Biochemist: The target is a CENP-V/GFA domain-containing protein.

Target sequence: MARSVAHRHSPGAAAVRSCRAAGWRARGRIAWAMSTLEGHCMCGNVRYTVDDGTDPLMTVVCHCTVCQRQSGAPFSLNVVLPEATVHVSGPTVGEYETTSEETSTPVQRRFCTNCGSPILSVLGSMPGIVAIKAGTLADKSGLEPTAEVWARSKQAWVETNDDLGVFQTGFRTD

Starting minibinder sequence: QLSDKEKDREADELVKRLKEKYPNIKIYRMVSDSPPTKDEEGQFLFLLDINGEPITIQGKKSDVLEALRELAK

Folding the sequences together gives this model.
């Protein structure tokens, strides 16, 4: 369903529906409304919810070296969402800023200052877009990754699903 | 069938047309410089934000070009 999270008809929503009506092959079966996106850090102090009925813009594996350091793993798994749909709360939200190697723009990384869990990144190059660290979701069973990015930095011993689109770096602004 | 390079050029043209049609559109493209390692077609991944309504379009380059052509009509 190309209707992102908007329940009203706007020019953007009309364009999205036009793409769907033109017979796009299903790019990811949209999870049924029974899936709820919410999560928390390891200790529970930092929590987030996502507006009901919101479908992720994408779920991606990122191999960049900053993601490796942030996650403590050979990659991070990211659920990309409109920032306006994501609501973070709790007493120990911390922020750390890095600069994207590709775009020279800030990435604000939010984490729990009590337990260290990374929560999400706010992407300065893409205003209004956030990437939730998927490991913090309460229910990860319905996730459908479609891409791996920064494959140029992928560790040689890591194997990922062959169905993923493979991209050597990240997003650029057109 | 267009070559991979020709598909990239058509995508660039369609981005230009979309900016003309939707003056406030924001367009982000995932950078792919890898040639296909098999006889498989490469992929495009776009994030388009039309008046605050972000969407993603991902798939084989030919399929994504069809989608972008429809949006640009």
């Amino acid at each position: 369903m190309a209707r992102s999270v908007a329940h009203r008809h706007s020019p953007g929503a009309a364009a999205v529906r036009s793409c769907r009506a033109a017979g796009w092959r299903a790019r990811g079966r949209i999870a049924w409304a029974m899936s709820t996106l919410e999560g928390h850090c390891m200790c529970g102090n930092v929590r987030y919810t996502v507006d009901d009925g919101t479908d992720p813009l994408m779920t991606v594996v990122c191999h960049c070296t900053v993601c490796q350091r942030q996650s403590g793993a050979p990659f991070s798994l990211n659920v990309v969402l409109p920032e306006a749909t994501v609501h973070v709360s709790g007493p120990t939200v911390g922020e750390y800023e890095t600069t994207s190697e590709e775009t020279s723009t800030p990435v604000q990384r939010r984490f729990c200052t009590n337990c260290g869990s990374p929560i999400l990144s706010v992407l300065g190059s893409m205003p209004g877009i956030v990437a939730i660290k998927a490991g913090t979701l309460a229910d990860k069973s319905g996730l459908e990754p479609t891409a791996e990015v920064w494959a140029r930095s992928k560790q040689a011993w890591v194997e990922t699903n062959d169905d993923l689109g493979v991209f050597q770096t990240g997003f650029r602004t057109d | 069938q267009l070559s991979d390079k020709e598909k990239d050029r058509e995508a660039d043209e369609l981005v230009k047309r979309l900016k003309e049609k939707y003056p406030n559109i924001k367009i982000y493209r995932m950078v792919s410089d890898s040639p296909p390692t098999k006889d498989e077609e490469g992929q495009f991944l776009f994030l388009l934000d039309i008046n605050g309504e972000p969407i993603t379009i991902q798939g084989k380059k030919s399929d994504v070009l069809e989608a972008l052509r429809e949006l640009a009509k």

All structures and binding effects here are computed, not measured.

Is the binder mutant with S34->Q, Q43->H and Q58->E predicted to bind more strongly?

Structural biologist: No, it is predicted to bind far more weakly. The binder's Q58 hydrogen-bonds to both the side chain and backbone of target T146, whereas E58 only grazes it. H43 loosens the packing against target F167, and position 34 stays peripheral. The lost bonds may matter, but these swaps cannot be judged separately here.

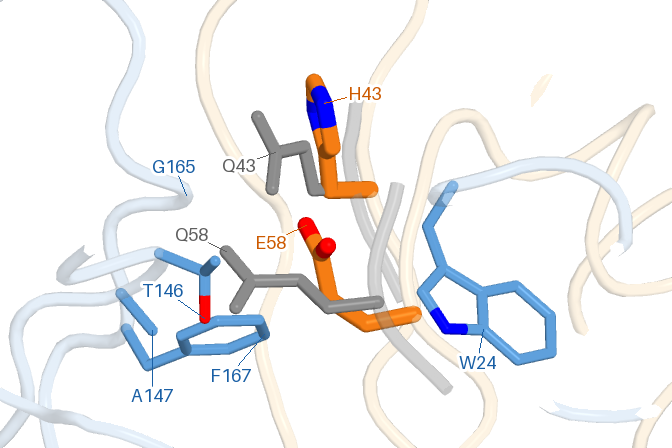
Q58->E and Q43->H near target T146 and F167, with old side chains gray, new ones orange and target residues blue. In every panel, a dashed line is a polar contact in that particular model; the text counts only contacts that most of the models share.

Biochemist: Is D33->S neutral as far as binding goes?

Structural biologist: No, it is predicted to be beneficial, and becomes the baseline. This loop aspartate brushes target R152 and Q168, while serine brushes only Q168. Binder V31 also stops resting on target R172. These contacts don't explain the gain.

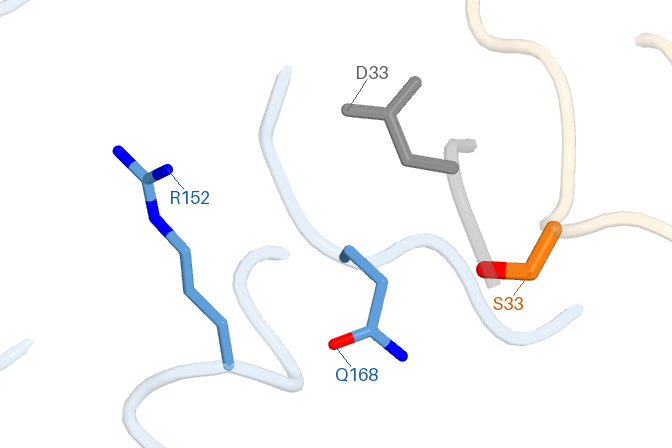
D33->S near target R152 and Q168.

Biochemist: Does G52->N strengthen the binder's hold?

Structural biologist: No, predicted binding stays roughly where it was. Neither residue makes lasting contact with the target from this loop, which probably explains the tolerance. The baseline keeps glycine.

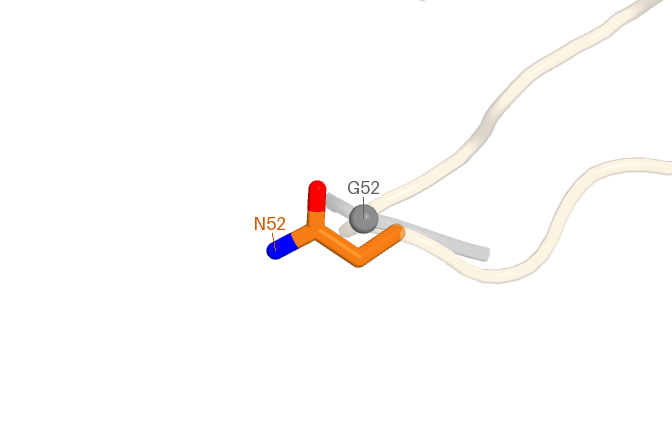
G52->N, with no target residue close enough to draw.

Biochemist: Is binding lost with Y22->L?

Structural biologist: Yes, modelled binding declines, so tyrosine stays. Its ring reaches from a loop to target P11, while leucine finds no stable partner and the binder shifts. Aromatic rings stack well on proline, though the shift, which separates binder S32 from target F167, could also be responsible.

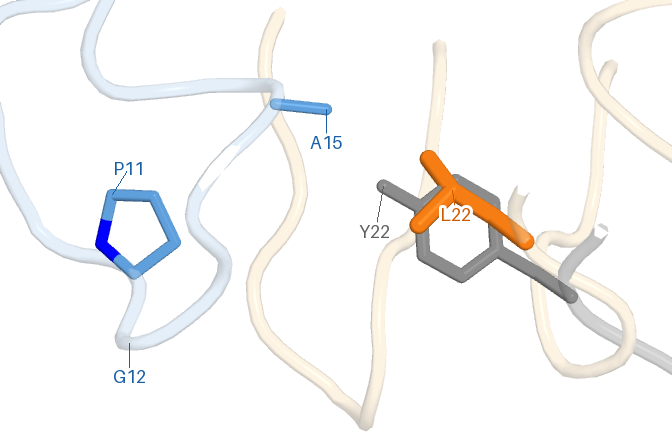
Y22->L near target P11, G12 and A15.

Biochemist: Is V31->T with S32->G predicted to improve on the baseline?

Structural biologist: Yes, it is an improvement, and both swaps carry forward. V31, ending the binder's first strand, only skims target F167. T31 pairs its backbone with target T169 and G170, adds hydrogen bonds through its hydroxyl and lies against target R172. G32 trades serine's packing on F167 for a backbone bond to target Q168, and binder S34 pairs with target V166. Glycine's flexibility may help extend the pairing, but neither swap is tested alone.

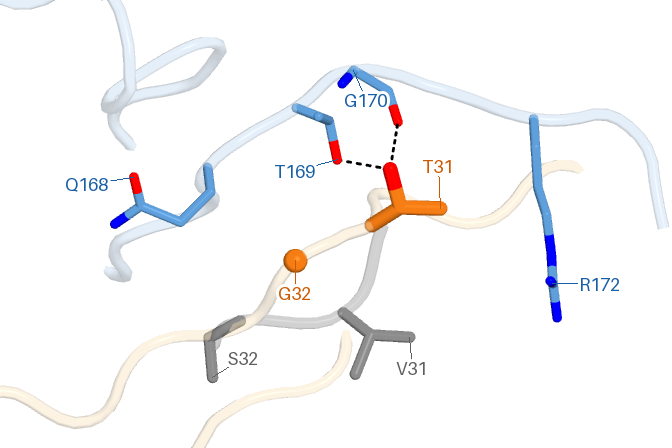
V31->T and S32->G near target Q168, T169, G170 and R172, with the old binder laid onto the new pose.

Biochemist: Would Q58->E alone make the binder bind any differently?

Structural biologist: Yes, more weakly in the prediction, so it is dropped. On the third strand, glutamate still bonds to the side chain of target T146, but loses the bond to its backbone and the backbone pairing with target A26. Glutamine's amide can donate a hydrogen bond to a carbonyl and a carboxylate cannot, which plausibly contributes.

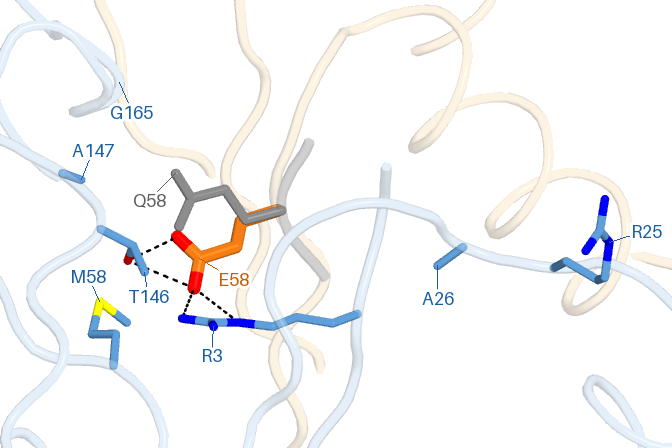
Q58->E near target A26, T146 and A147.

Biochemist: Is the mutant with T31->Q, T56->W and A67->L predicted to bind more strongly?

Structural biologist: No, it is expected to bind much more weakly, and the baseline stands. Q31 retains backbone pairing but lacks threonine's side-chain bonds to target T169 and G170. On the third strand, W56 still touches target L57 and M58 but loses the hydrogen bond to L57's backbone. On the second helix, L67 meets target C19, where alanine met W24. Removing the hydroxyls may be costly, although the effects are entangled.

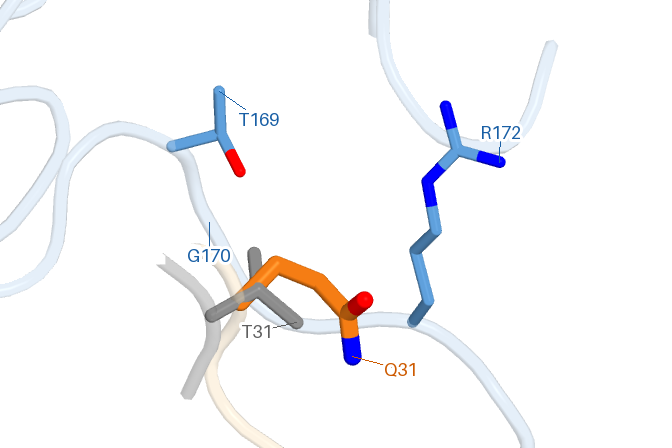
T31->Q near target T169, G170 and R172.

Biochemist: Is E53->L a neutral change for binding?

Structural biologist: Yes, it is computed to be neutral, and isn't kept. The third-strand glutamate leans on target A13, while leucine has no persistent contact, suggesting that this touch contributes little.

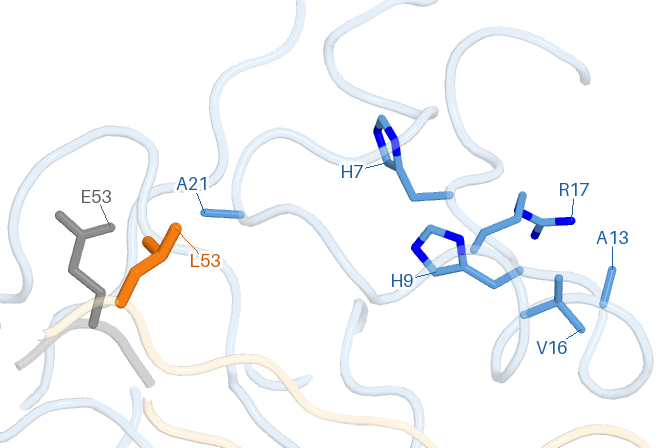
E53->L near target A13, V16 and R17.

Biochemist: Do P36->K, K60->E and L71->I together strengthen the hold?

Structural biologist: No, predicted binding hardly moves, and none is retained. In the loop, proline only grazes target D162, while K36 bonds to the backbones of target N161 and D162. Helical I71 extends leucine's contact with target A15 to V16 and C19, and E60 loses lysine's faint touch on target A26. Added contacts need not mean a better design.

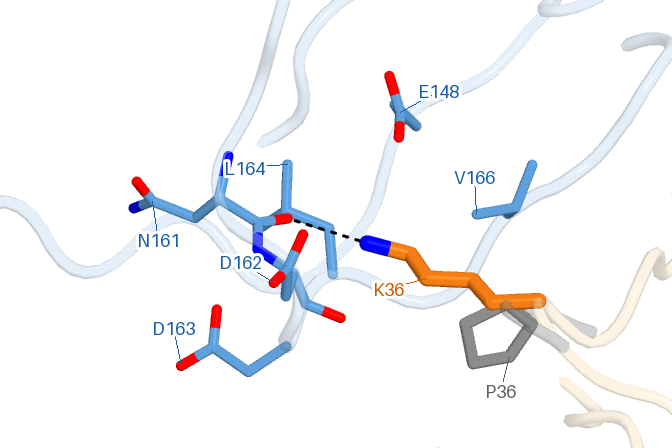
P36->K near target N161, D162 and V166.

Biochemist: Is binding lost with Q58->R?

Structural biologist: Yes, predicted binding declines, so glutamine stays. Like glutamate, arginine keeps a bond to target T146 but loses those to the backbones of T146 and target A26. Binder T31 also loses backbone bonds to target T169. Since both charges fare worse, glutamine's neutral amide and reach probably suit this site.

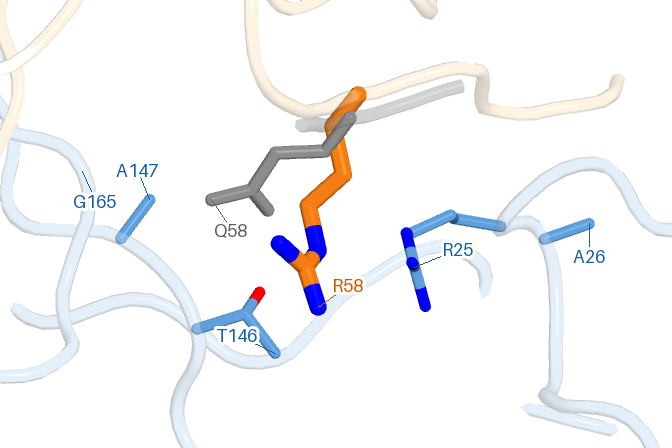
Q58->R near target R25, A26 and T146.

Biochemist: Is F44->Y with E53->K predicted to improve on the baseline?

Structural biologist: No, it comes out roughly equal, and the baseline is unchanged. Either ring at second-strand position 44 merely brushes target F167. K53 gives up the contact with target A13, again suggesting that position 53 is permissive, even to a reversed charge.

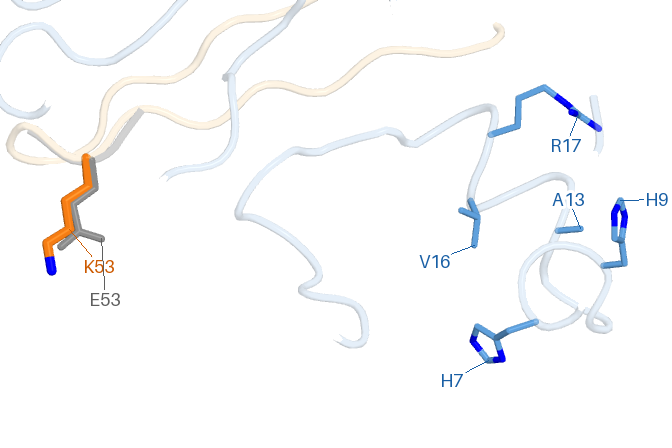
E53->K near target H9, A13 and R17.

Biochemist: Would L47->H with I55->F bind any differently?

Structural biologist: Yes, far more weakly as modelled, so both are discarded. On the second strand, H47 keeps leucine's target neighbours M126 and F171 and adds I129, but puts a polar ring among greasy side chains. On the third, F55 touches target H7 and V16, where isoleucine touched V16, C19 and R20. Either histidine's polarity or phenylalanine's bulk could be the cost.

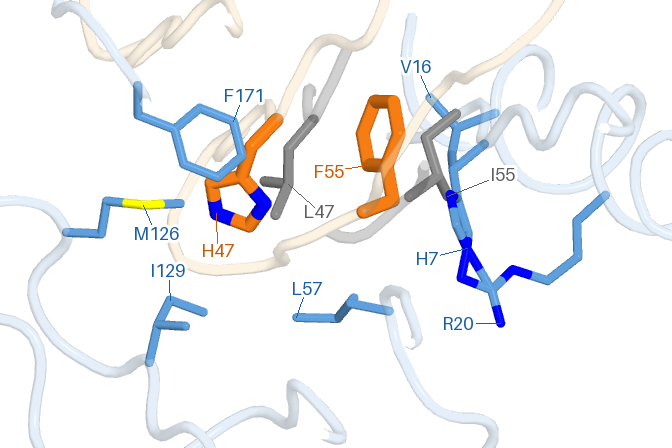
L47->H and I55->F near target H7, V16, M126, I129 and F171.

Biochemist: Is the I55->L mutant predicted to bind more strongly?

Structural biologist: No, it appears comparable, and isoleucine remains. Leucine keeps the contact with target C19 but lets go of V16 and R20, so that exact packing seems dispensable.

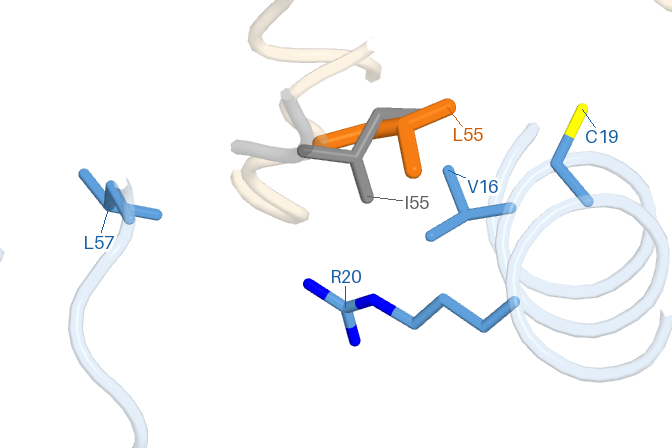
I55->L near target V16, C19 and R20.

Biochemist: Is the combination of G32->Q, Q43->N and Q58->Y neutral?

Structural biologist: No, it is predicted to be strongly detrimental, and is set aside. Q32 loses glycine's backbone bond to target Q168. Y58 gives up the bonds to target T146 and A26, bonding instead to the backbone of target G165. All the new side chains, N43 included, settle against target F167. That packing apparently cannot replace the lost hydrogen bonds.

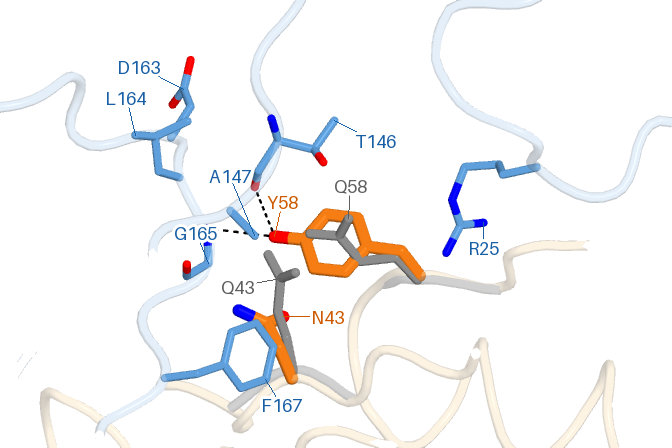
Q58->Y and Q43->N near target T146, G165 and F167.

Biochemist: Does Q43->N by itself strengthen the hold?

Structural biologist: No, predicted binding gets weaker, so Q43 stays. From the second strand, glutamine lightly touches target G165 and F167. The shorter asparagine sits against F167, while binder T31 loses its backbone pairing with target T169. The swap may disturb the neighbouring strand.

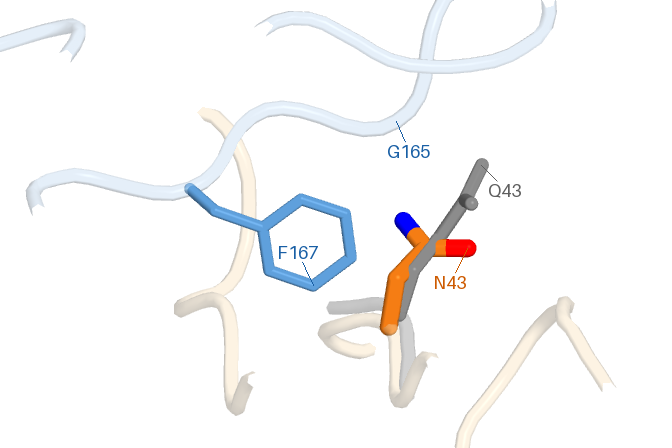
Q43->N near target G165 and F167.

Biochemist: Is binding lost with M30->A, F44->Y and P54->F?

Structural biologist: No, the prediction is a gain, and this becomes the baseline. On the first strand, A30 keeps methionine's contacts with target F167 and F171 but releases V149 and G170. On the third, F54 offers a larger hydrophobic face to target L57, P82 and I129, which proline also touched. Y44 remains marginal. The binder shifts, pairing its T31 with target Q168 and bringing its L47 onto target L57. It may seat better this way, but no single swap can take the credit.

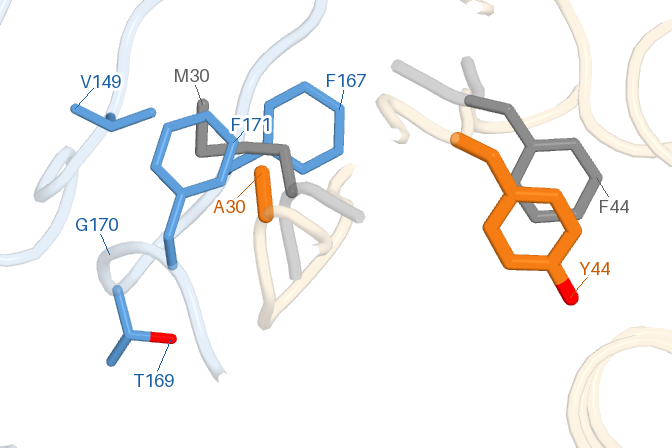
M30->A and F44->Y near target V149, F167 and F171.

Biochemist: Is the mutant with A30->R, G32->D and L47->H predicted to be an improvement?

Structural biologist: No, it is a large step backward, and isn't kept. R30 reaches target V149 and G170, and D32 adds bonds to target T169, but the binder moves and its T31 loses backbone pairing with target Q168 and T169. H47 loses leucine's contacts with target L57 and I129. Charged or polar groups on this hydrophobic surface are a plausible cause, though L47->H is never tested alone.

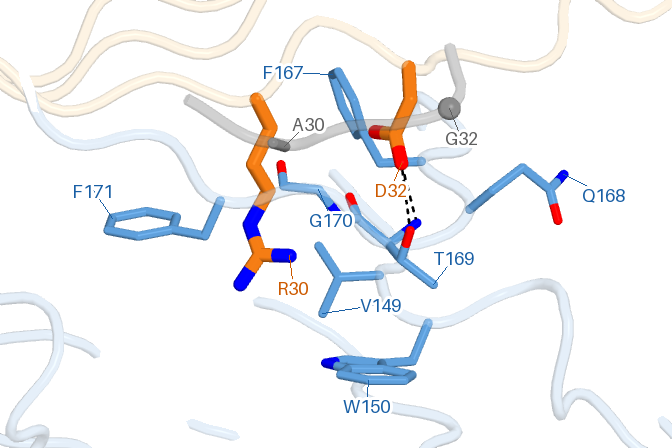
A30->R and G32->D near target V149, F167, T169 and F171.

Biochemist: Would R29->Y bind any differently from the baseline?

Structural biologist: Yes, it is predicted to bind far more weakly, so arginine stays. Tyrosine preserves the first strand's backbone pairing with target R172 but loses arginine's salt bridge to target D174. The pose shifts, and binder V15 leaves D174. Binder K19 exchanges its bond to D174's backbone for a salt bridge, apparently without compensating. R29 probably anchors the target's end, despite the like charge of R172 nearby.

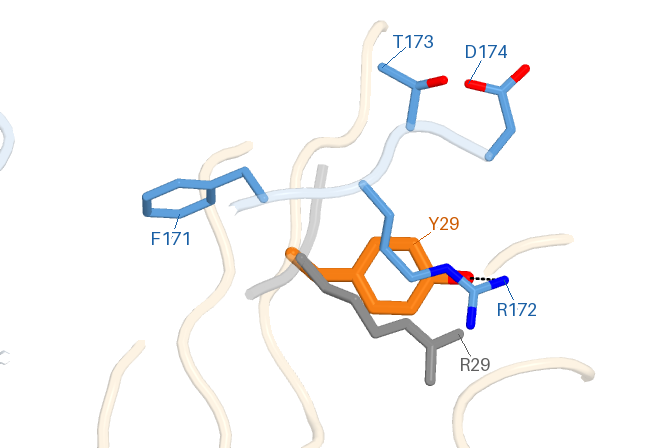
R29->Y near target R172, T173 and D174.

Biochemist: Which design is best overall?

Structural biologist: The one carrying M30->A, T31 and G32 from V31->T and S32->G, D33->S, F44->Y and P54->F. It is predicted to bind far better than the start, with a confidently modelled interface.

Final sequence: QLSDKEKDREADELVKRLKEKYPNIKIYRATGSSPPTKDEEGQYLFLLDINGEFITIQGKKSDVLEALRELAK

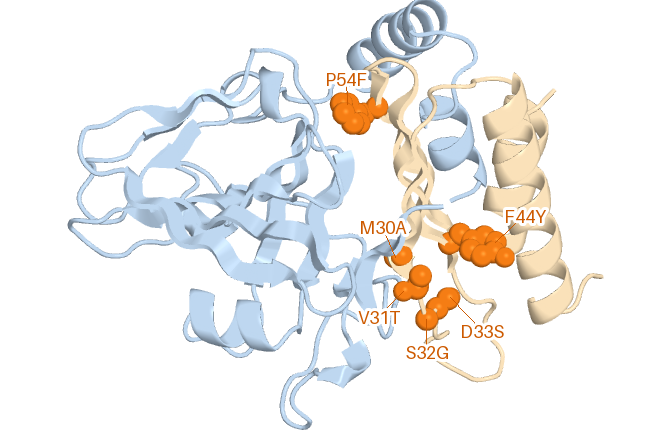
The final complex, with the target pale blue, the binder pale orange and side chains that differ from the start as orange spheres.

Biochemist: What does this target want from a binder?

Structural biologist: The predictions favor a strand and loop that pair with the target's backbone between V166 and D174. On the binder, that means arginine at 29 for target D174, threonine at 31 together with glycine at 32, and serine at 33.

They also favor nonpolar binder residues over the target's hydrophobic face: A30 and L45 against target F167 and F171, and L47 and F54 around target L57 and I129. Beside these, binder T56 bonds to the backbone of target L57, and binder Q58 supplies an amide for target T146.

They disfavor a charge at binder position 58, shortening Q43, and tyrosine at 29. Leucine at 22 also fares worse, as do combinations putting polar or charged groups at 30 and 47. Positions 52 and 53 tolerate the swaps tried, without predicted gain.